# Replacements in a nanobody modelled against SinR

The starting design is a 124-residue nanobody set against a mostly helical surface of the HTH-type transcriptional regulator SinR.

Target: MNLGRAITLCRKQRGWNQAQLAEKAEISVSYLSLLEQNKRKDPTLSVIQKIAEALAVPSGILFFLAADQTELAGLPLDLQEKLSFTALQLLNEEPSEQALL

Starting nanobody: QVQLVESGGGLVQAGGSLRLSCAASGFTLSDYSVAWFRRAPGKEREFVAAIFRSGSNTFYTDSVKGRFTISRDHAKNTVSLQMNSLRPEDTAVYYCAAAEVLVSLLTDDGIPYWGQGTRVTVSA

Predicted starting complex, target first:
């Protein structure tokens, strides 16, 4: 599980630097930086939820993006595709179609 | 033999355009989701754009939205990246990658097929 990678992906997709995400999530920039580098083990569920809310994604999607291929191997490929599409829809920012599916 | 090969890189002035191509041999690219990444000098590789296996959904990083367009050509077994209004900060080596599961492309984890890259230089 690589939660830091998932946070970095979502933050960059929103176009934010770490200071912007940290402010929205009500955590320190230094703490967020350590999380994204995987140098803080076992953040609390409350912290994870604050980050997910700041990113405007469900925490379950954040965990899906954090999962390794071996952790996903138990899911049928078709289901992995559906989850990937859902994650991308939540992260998708079209230049001219931001309100559309 | 299975491989992806990028082409279309070069030197262009700011405000110019380039069209990159990613060609697959040994497999059918339309069965895969495809993404373009880039690595600027002294920086980590970053996601640029992706096209779903279906070919109807696309996804772009914010810095290229409205300037870059990703598309498929099923007959040529290629994916292209049309890059318009180029800026010096777009200077990088551009890579294409293909995976059956699009999340692998987004997380840059466990991607089975990578190209070797094509260099794009944008001068002021």
């Amino acid at each position: 599980m690589n939660l830091g990678r998932a946070i970095t992906l979502c933050r960059k997709q929103r176009g934010w630097n770490q200071a912007q995400l940290a402010e929205k999530a009500e955590i320190s920039v230094s703490y967020l930086s350590l999380l994204e580098q995987n140098k803080r083990k076992d953040p609390t569920l409350s912290v994870i939820q604050k980050i997910a809310e700041a990113l405007a994604v469900p925490s379950g999607i954040l965990f899906f993006l954090a999962a390794d291929q071996t952790e996903l191997a138990g899911l049928p490929l078709d289901l992995q595709e559906k989850l990937s599409f859902t994650a991308l829809q939540l992260l998708n920012e079209e230049p001219s179609e931001q309100a559309l599916l | 033999q299975v491989q992806l090969v990028e082409s279309g890189g070069g030197l262009v002035q700011a405000g110019g355009s380039l069209r990159l191509s990613c060609a697959a041999s040994g497999f059918t690219l339309s069965d895969y989701s495809v993404a373009w990444f880039r690595r600027a000098p002294g920086k980590e590789r970053e996601f640029v754009a992706a096209i779903f296996r279906s070919g109807s959904n696309t996804f772009y990083t914010d810095s290229v939205k409205g300037r870059f367009t990703i598309s498929r050509d099923h007959a040529k077994n290629t994916v292209s990246l049309q890059m318009n209004s180029l800026r010096p900060e777009d200077t990088a080596v551009y890579y294409c990658a293909a995976a059956e599961v699009l999340v692998s492309l987004l997380t840059d984890d466990g991607i089975p097929y990578w190209g070797q890259g094509t260099r794009v230089t944008v001068s002021a």

Every complex here is modelled, and every outcome is predicted from those models rather than measured. Numbering is sequential along each chain, not by an antibody scheme.

In CDR2, F52 covers target F85 and L88, N57 meets F85, F59 lies across the patch around L88, and R53 forms a salt bridge with target E81. In CDR3, L102 and L106 also touch target L88, V103 meets target F64, and D109 pairs with target R5.

Each mutant is made from, and compared with, the best design so far, called the template. Replaced residues always belong to the nanobody.

## V103R and D109E

V103 rests on target F64, and D109 pairs with target R5. Replacing both is predicted to be neutral, so the template stays. R103 adds hydrogen bonds to target A67, Q69 and S84, but E109 loses the salt bridge. Gain and loss may cancel.

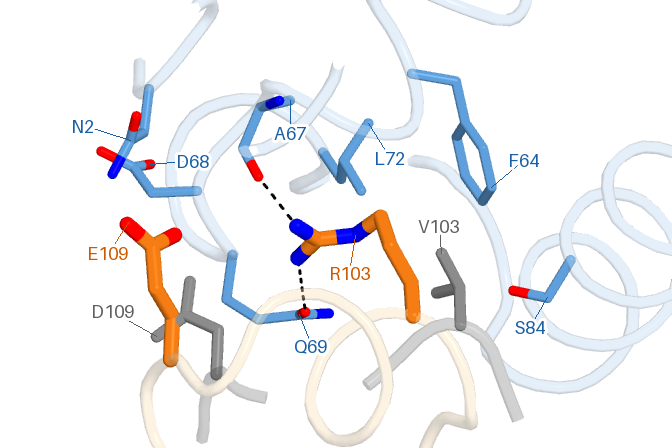
V103R and D109E near target F64, A67, Q69 and S84, with old side chains gray, new ones orange and target residues blue. These views use one predicted model apiece and draw its polar contacts as dashes; the description keeps to bonds found in a majority of the models.

## F59S and L102S

F59 spans target Q13, L88, L91 and N92, while L102 shares L88. This mutant scores below the template and has no reliable pose. Two small polar serines probably cover the target leucines poorly.

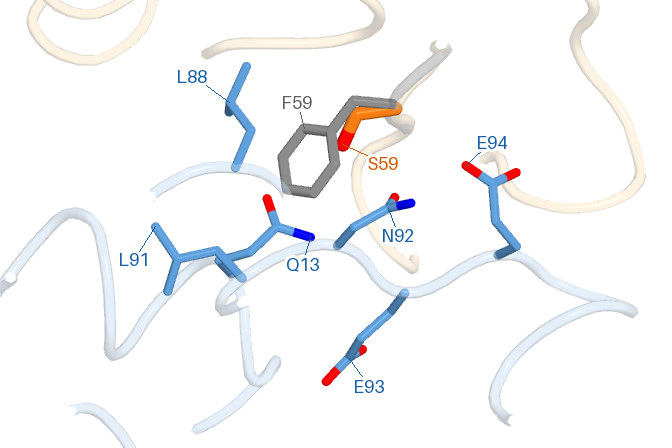
F59S overlaid on the template pose, by target Q13, L88, L91 and N92.

## F52L and T107G

F52 lies against target F85 and L88; T107 only grazes target R5, L9 and L65. Computed binding goes down. The placement is uncertain, but losing an aromatic face or loosening CDR3 with glycine could be responsible.

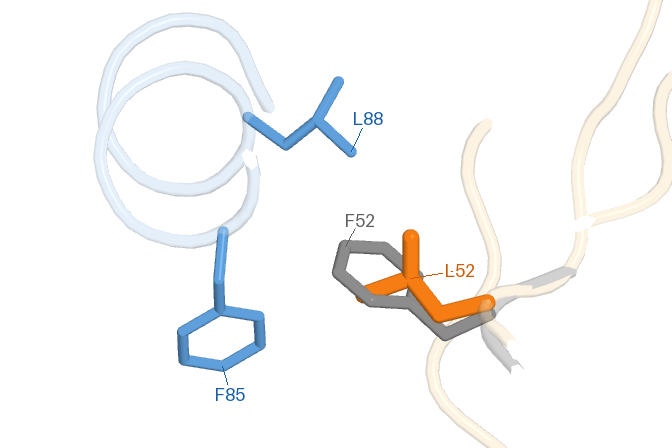
F52L overlaid on the template pose, by target F85 and L88.

## F59Q and G110L

Glutamine replaces the ring over target L88 and L91, and leucine replaces a CDR3 glycine with no steady contact. The pair is predicted to be deleterious. No clear pose emerges to distinguish added polarity at 59 from added bulk at 110.

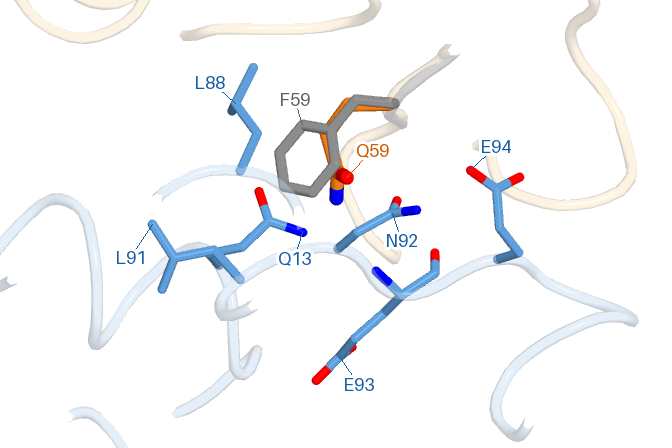
F59Q overlaid on the template pose, by target Q13, L88 and L91.

## F59V and L102M

F59 and L102, both touching target L88, receive other hydrophobic side chains. The mutant scores above the template and takes its place.

V59 keeps only the L88 contact, while M102 meets target S84 and makes a backbone hydrogen bond to target E81. Nanobody S33 also bonds to E81, though R53 stops packing there. The contrast with the serine pair suggests that hydrophobic character matters at one or both positions.

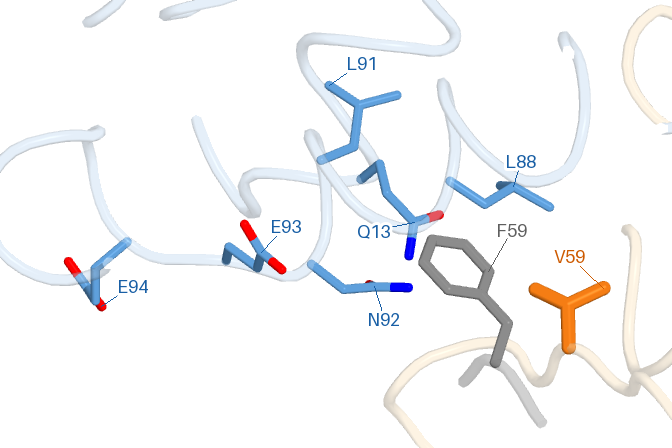
F59V beside target Q13, L88, L91 and N92.

## V101R and D109E

In CDR3, V101 touches target L77 and Q80, and D109 still pairs with target R5. Computed binding drops sharply. With no dependable pose, contacts cannot explain the fall.

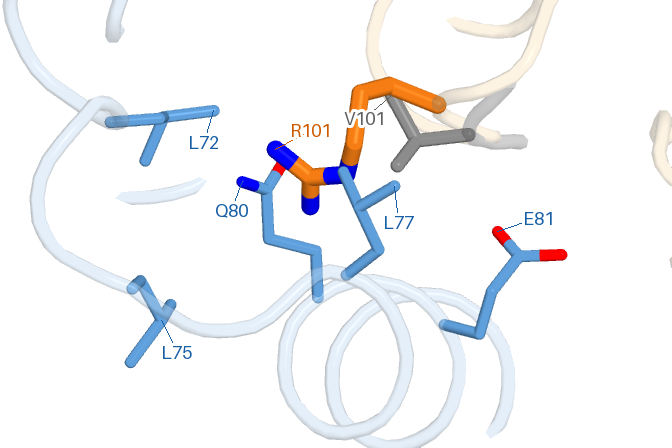
V101R overlaid on the template pose, by target L77, Q80 and E81.

## V59I and L106F

Both replacements enlarge residues that rest on target L88. By the model, this mutant is less likely to bind. Its placement is unresolved, though crowding around L88 is plausible.

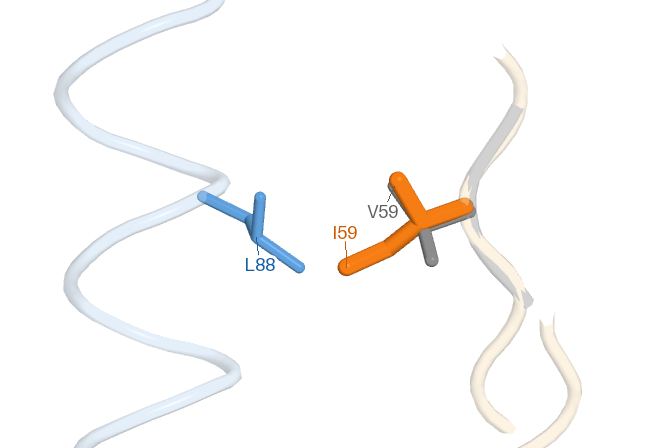
V59I overlaid on the template pose, by target L88.

## V59A and V101L

V59, on target L88, shrinks, while V101, on target L77 and Q80, grows. The result scores far below the template, without a settled pose. Alanine may fall short of L88, or leucine may fit its site poorly.

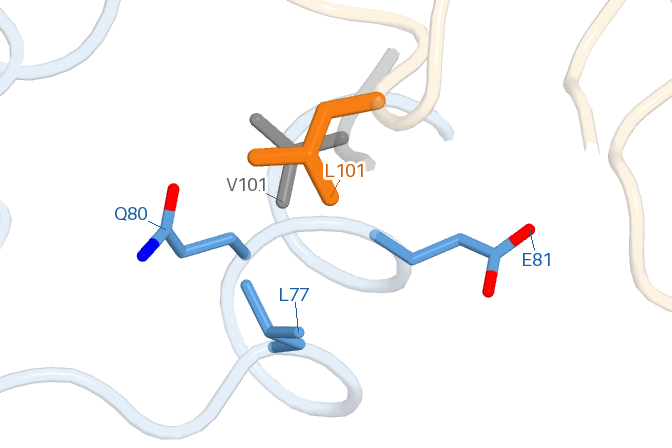
V101L beside target L77, Q80 and E81.

## L106V and T107L

These CDR3 neighbours contact target L88 and R5, respectively. Their replacement is predicted to be strongly deleterious, and the model cannot place the mutant reliably. Valine shortens the reach toward L88, and leucine may be a poor neighbour for charged R5.

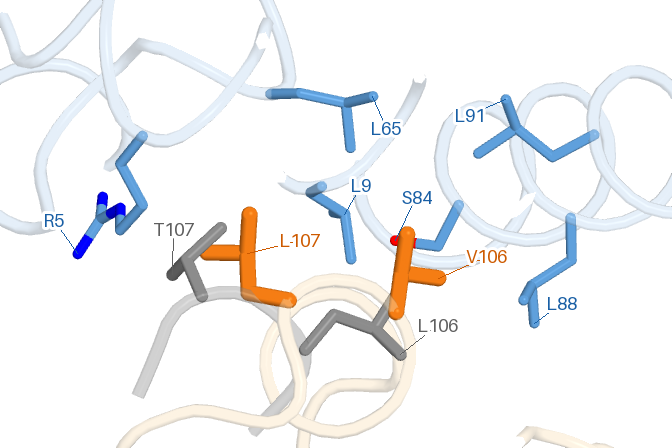
L106V and T107L among target R5, L9, L65 and L88.

## S33F and L106Y

S33 in CDR1 hydrogen-bonds to target E81, and L106 leans on target L88. The mutant is much less likely to bind, by the model. Its pose is uncertain, but phenylalanine cannot keep serine's side-chain bond, and either ring could crowd the interface.

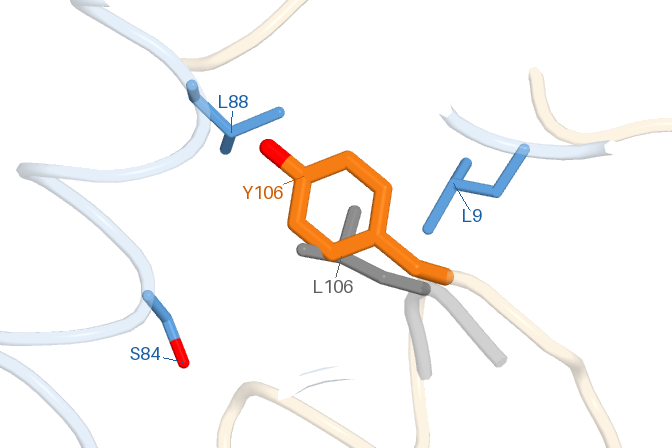
L106Y overlaid on the template pose, by target L9, S84 and L88.

## V103Y and G110F

V103 touches target F64 and bonds through its backbone to target S84; the G110 backbone now bonds to target Q69. Computed binding falls steeply, leaving no trustworthy pose. The new rings may disturb the loop shape that supports those bonds.

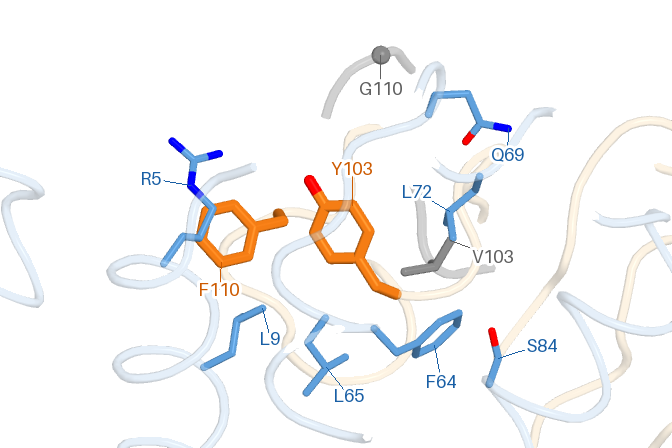
V103Y and G110F near target F64, Q69 and S84.

## V101R and L106I

V101 sits against target L77 and Q80, and L106 against target L88. This pair is predicted to be beneficial, and both replacements enter the template.

R101 keeps the L77 contact and hydrogen-bonds to target Q69 and Q80, as suits a long chain with a polar tip. I106 touches target S84 and L88. In the framework, E44 gains a salt bridge to target K12 and F47 meets target L88 and N92, while CDR3's T107 stops packing on target R5. V101R scored far lower alongside D109E, so its partner appears to matter.

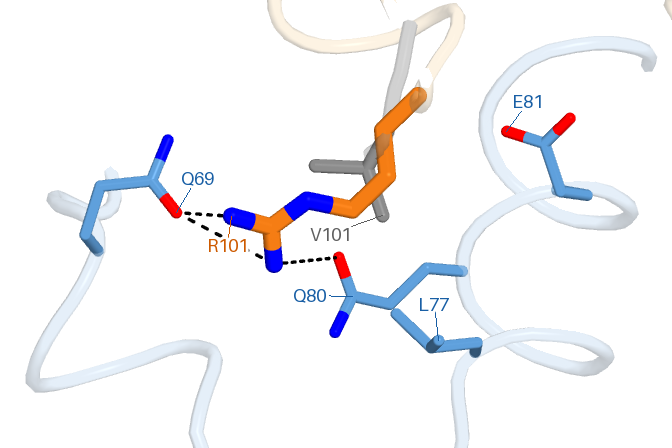
V101R beside target Q69, L77 and Q80.

## T107A and D109L

T107 now just brushes target R5, L9 and L65, while D109 holds the salt bridge to R5. The mutant scores far below the template and lacks a clear placement. Losing the charge pair is a likely cause, although alanine may contribute.

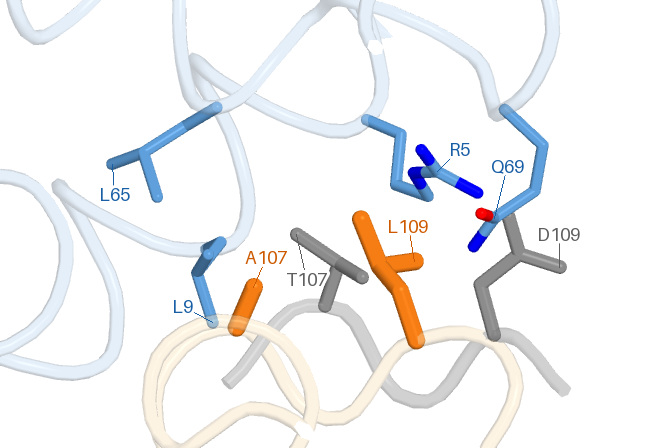
D109L and T107A overlaid on the template pose, by target R5, L9 and L65.

## N57L and I106V

N57 contacts target F85, and I106 contacts target S84 and L88. Computed binding goes down a long way, with no reliable pose. Both mutants carrying valine at 106 fare badly, hinting that it is too short, though neither isolates it.

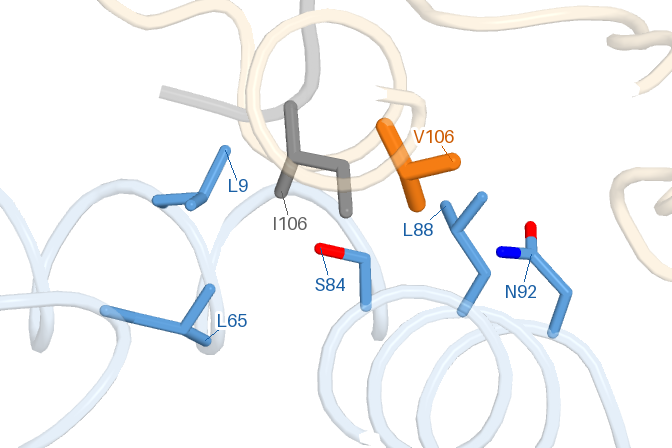
I106V overlaid on the template pose, by target S84 and L88.

## N57E and V103R

N57 lies on target F85; V103 touches target F64 and L72 and keeps its backbone bond to S84. Computed binding goes up, and this mutant becomes the template.

E57 stays on F85. R103 retains valine's contacts and adds hydrogen bonds to target Q69 and the backbone of target F64 and A67, while nanobody R101 now packs against Q69. Arginine is well suited to bonding with backbone carbonyls, which may explain the gain. However, V103R was neutral with D109E on the starting design, and N57E may share the credit.

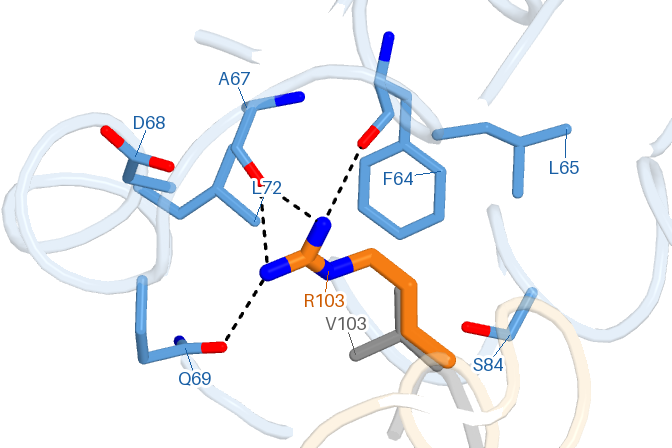
V103R among target F64, A67, Q69 and L72.

## R101K and D109E

R101 touches target Q69 and L77 and bonds to Q80, while D109 pairs with target R5. These charge-preserving replacements score about level with the template, which is kept.

K101 retains only L77, and this time E109 keeps the salt bridge. Nanobody R103 gains a bond to the backbone of target L65, perhaps offsetting lysine's lost contacts, and T107 shifts from target L65 to L9.

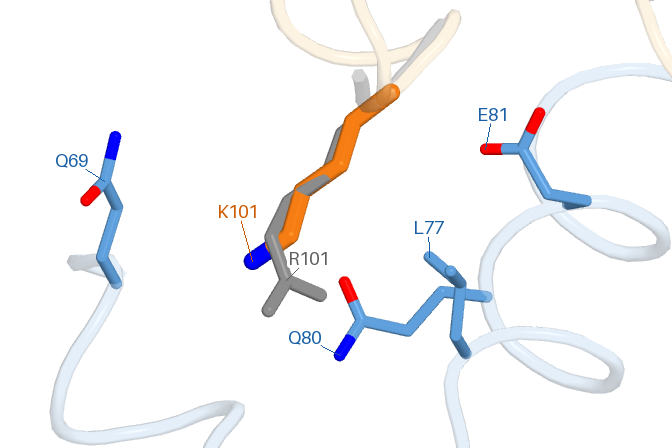
R101K beside target Q69, L77 and Q80.

## The design with N57E, F59V, V101R, L102M, V103R and L106I

The best design carries these six replacements and scores far above the start, with moderate confidence in its predicted interface.

Final nanobody: QVQLVESGGGLVQAGGSLRLSCAASGFTLSDYSVAWFRRAPGKEREFVAAIFRSGSETVYTDSVKGRFTISRDHAKNTVSLQMNSLRPEDTAVYYCAAAERMRSLITDDGIPYWGQGTRVTVSA

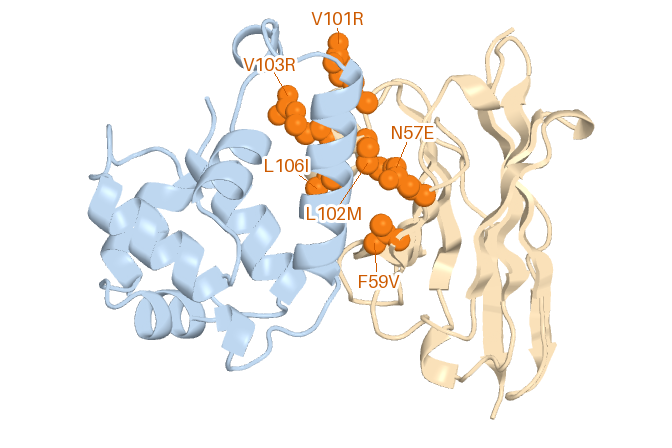
The final complex, with the target pale blue, the nanobody pale orange and side chains that differ from the start as orange spheres.

## What SinR wants from a binder

Because replacements came in pairs, preferences at single positions are inferences. The predictions favor hydrophobic cover over target S84, F85 and especially L88, supplied by aromatic F47 and F52, compact V59, flexible M102 and medium-sized I106.

Around that patch, they favor long hydrogen-bond donors: arginine at 103 for the target backbone at F64 and A67, and arginine at 101 near target L77 and Q80, where lysine also seems tolerated. Acidic side chains at nanobody 109 and 44 complement target R5 and K12, and glutamate is accommodated at 57.

The predictions disfavor mutants with polar or very small residues at 59, serine at 102, valine or rings at 106, bulk at 110, or loss of the ring at 52 or the negative charge at 109.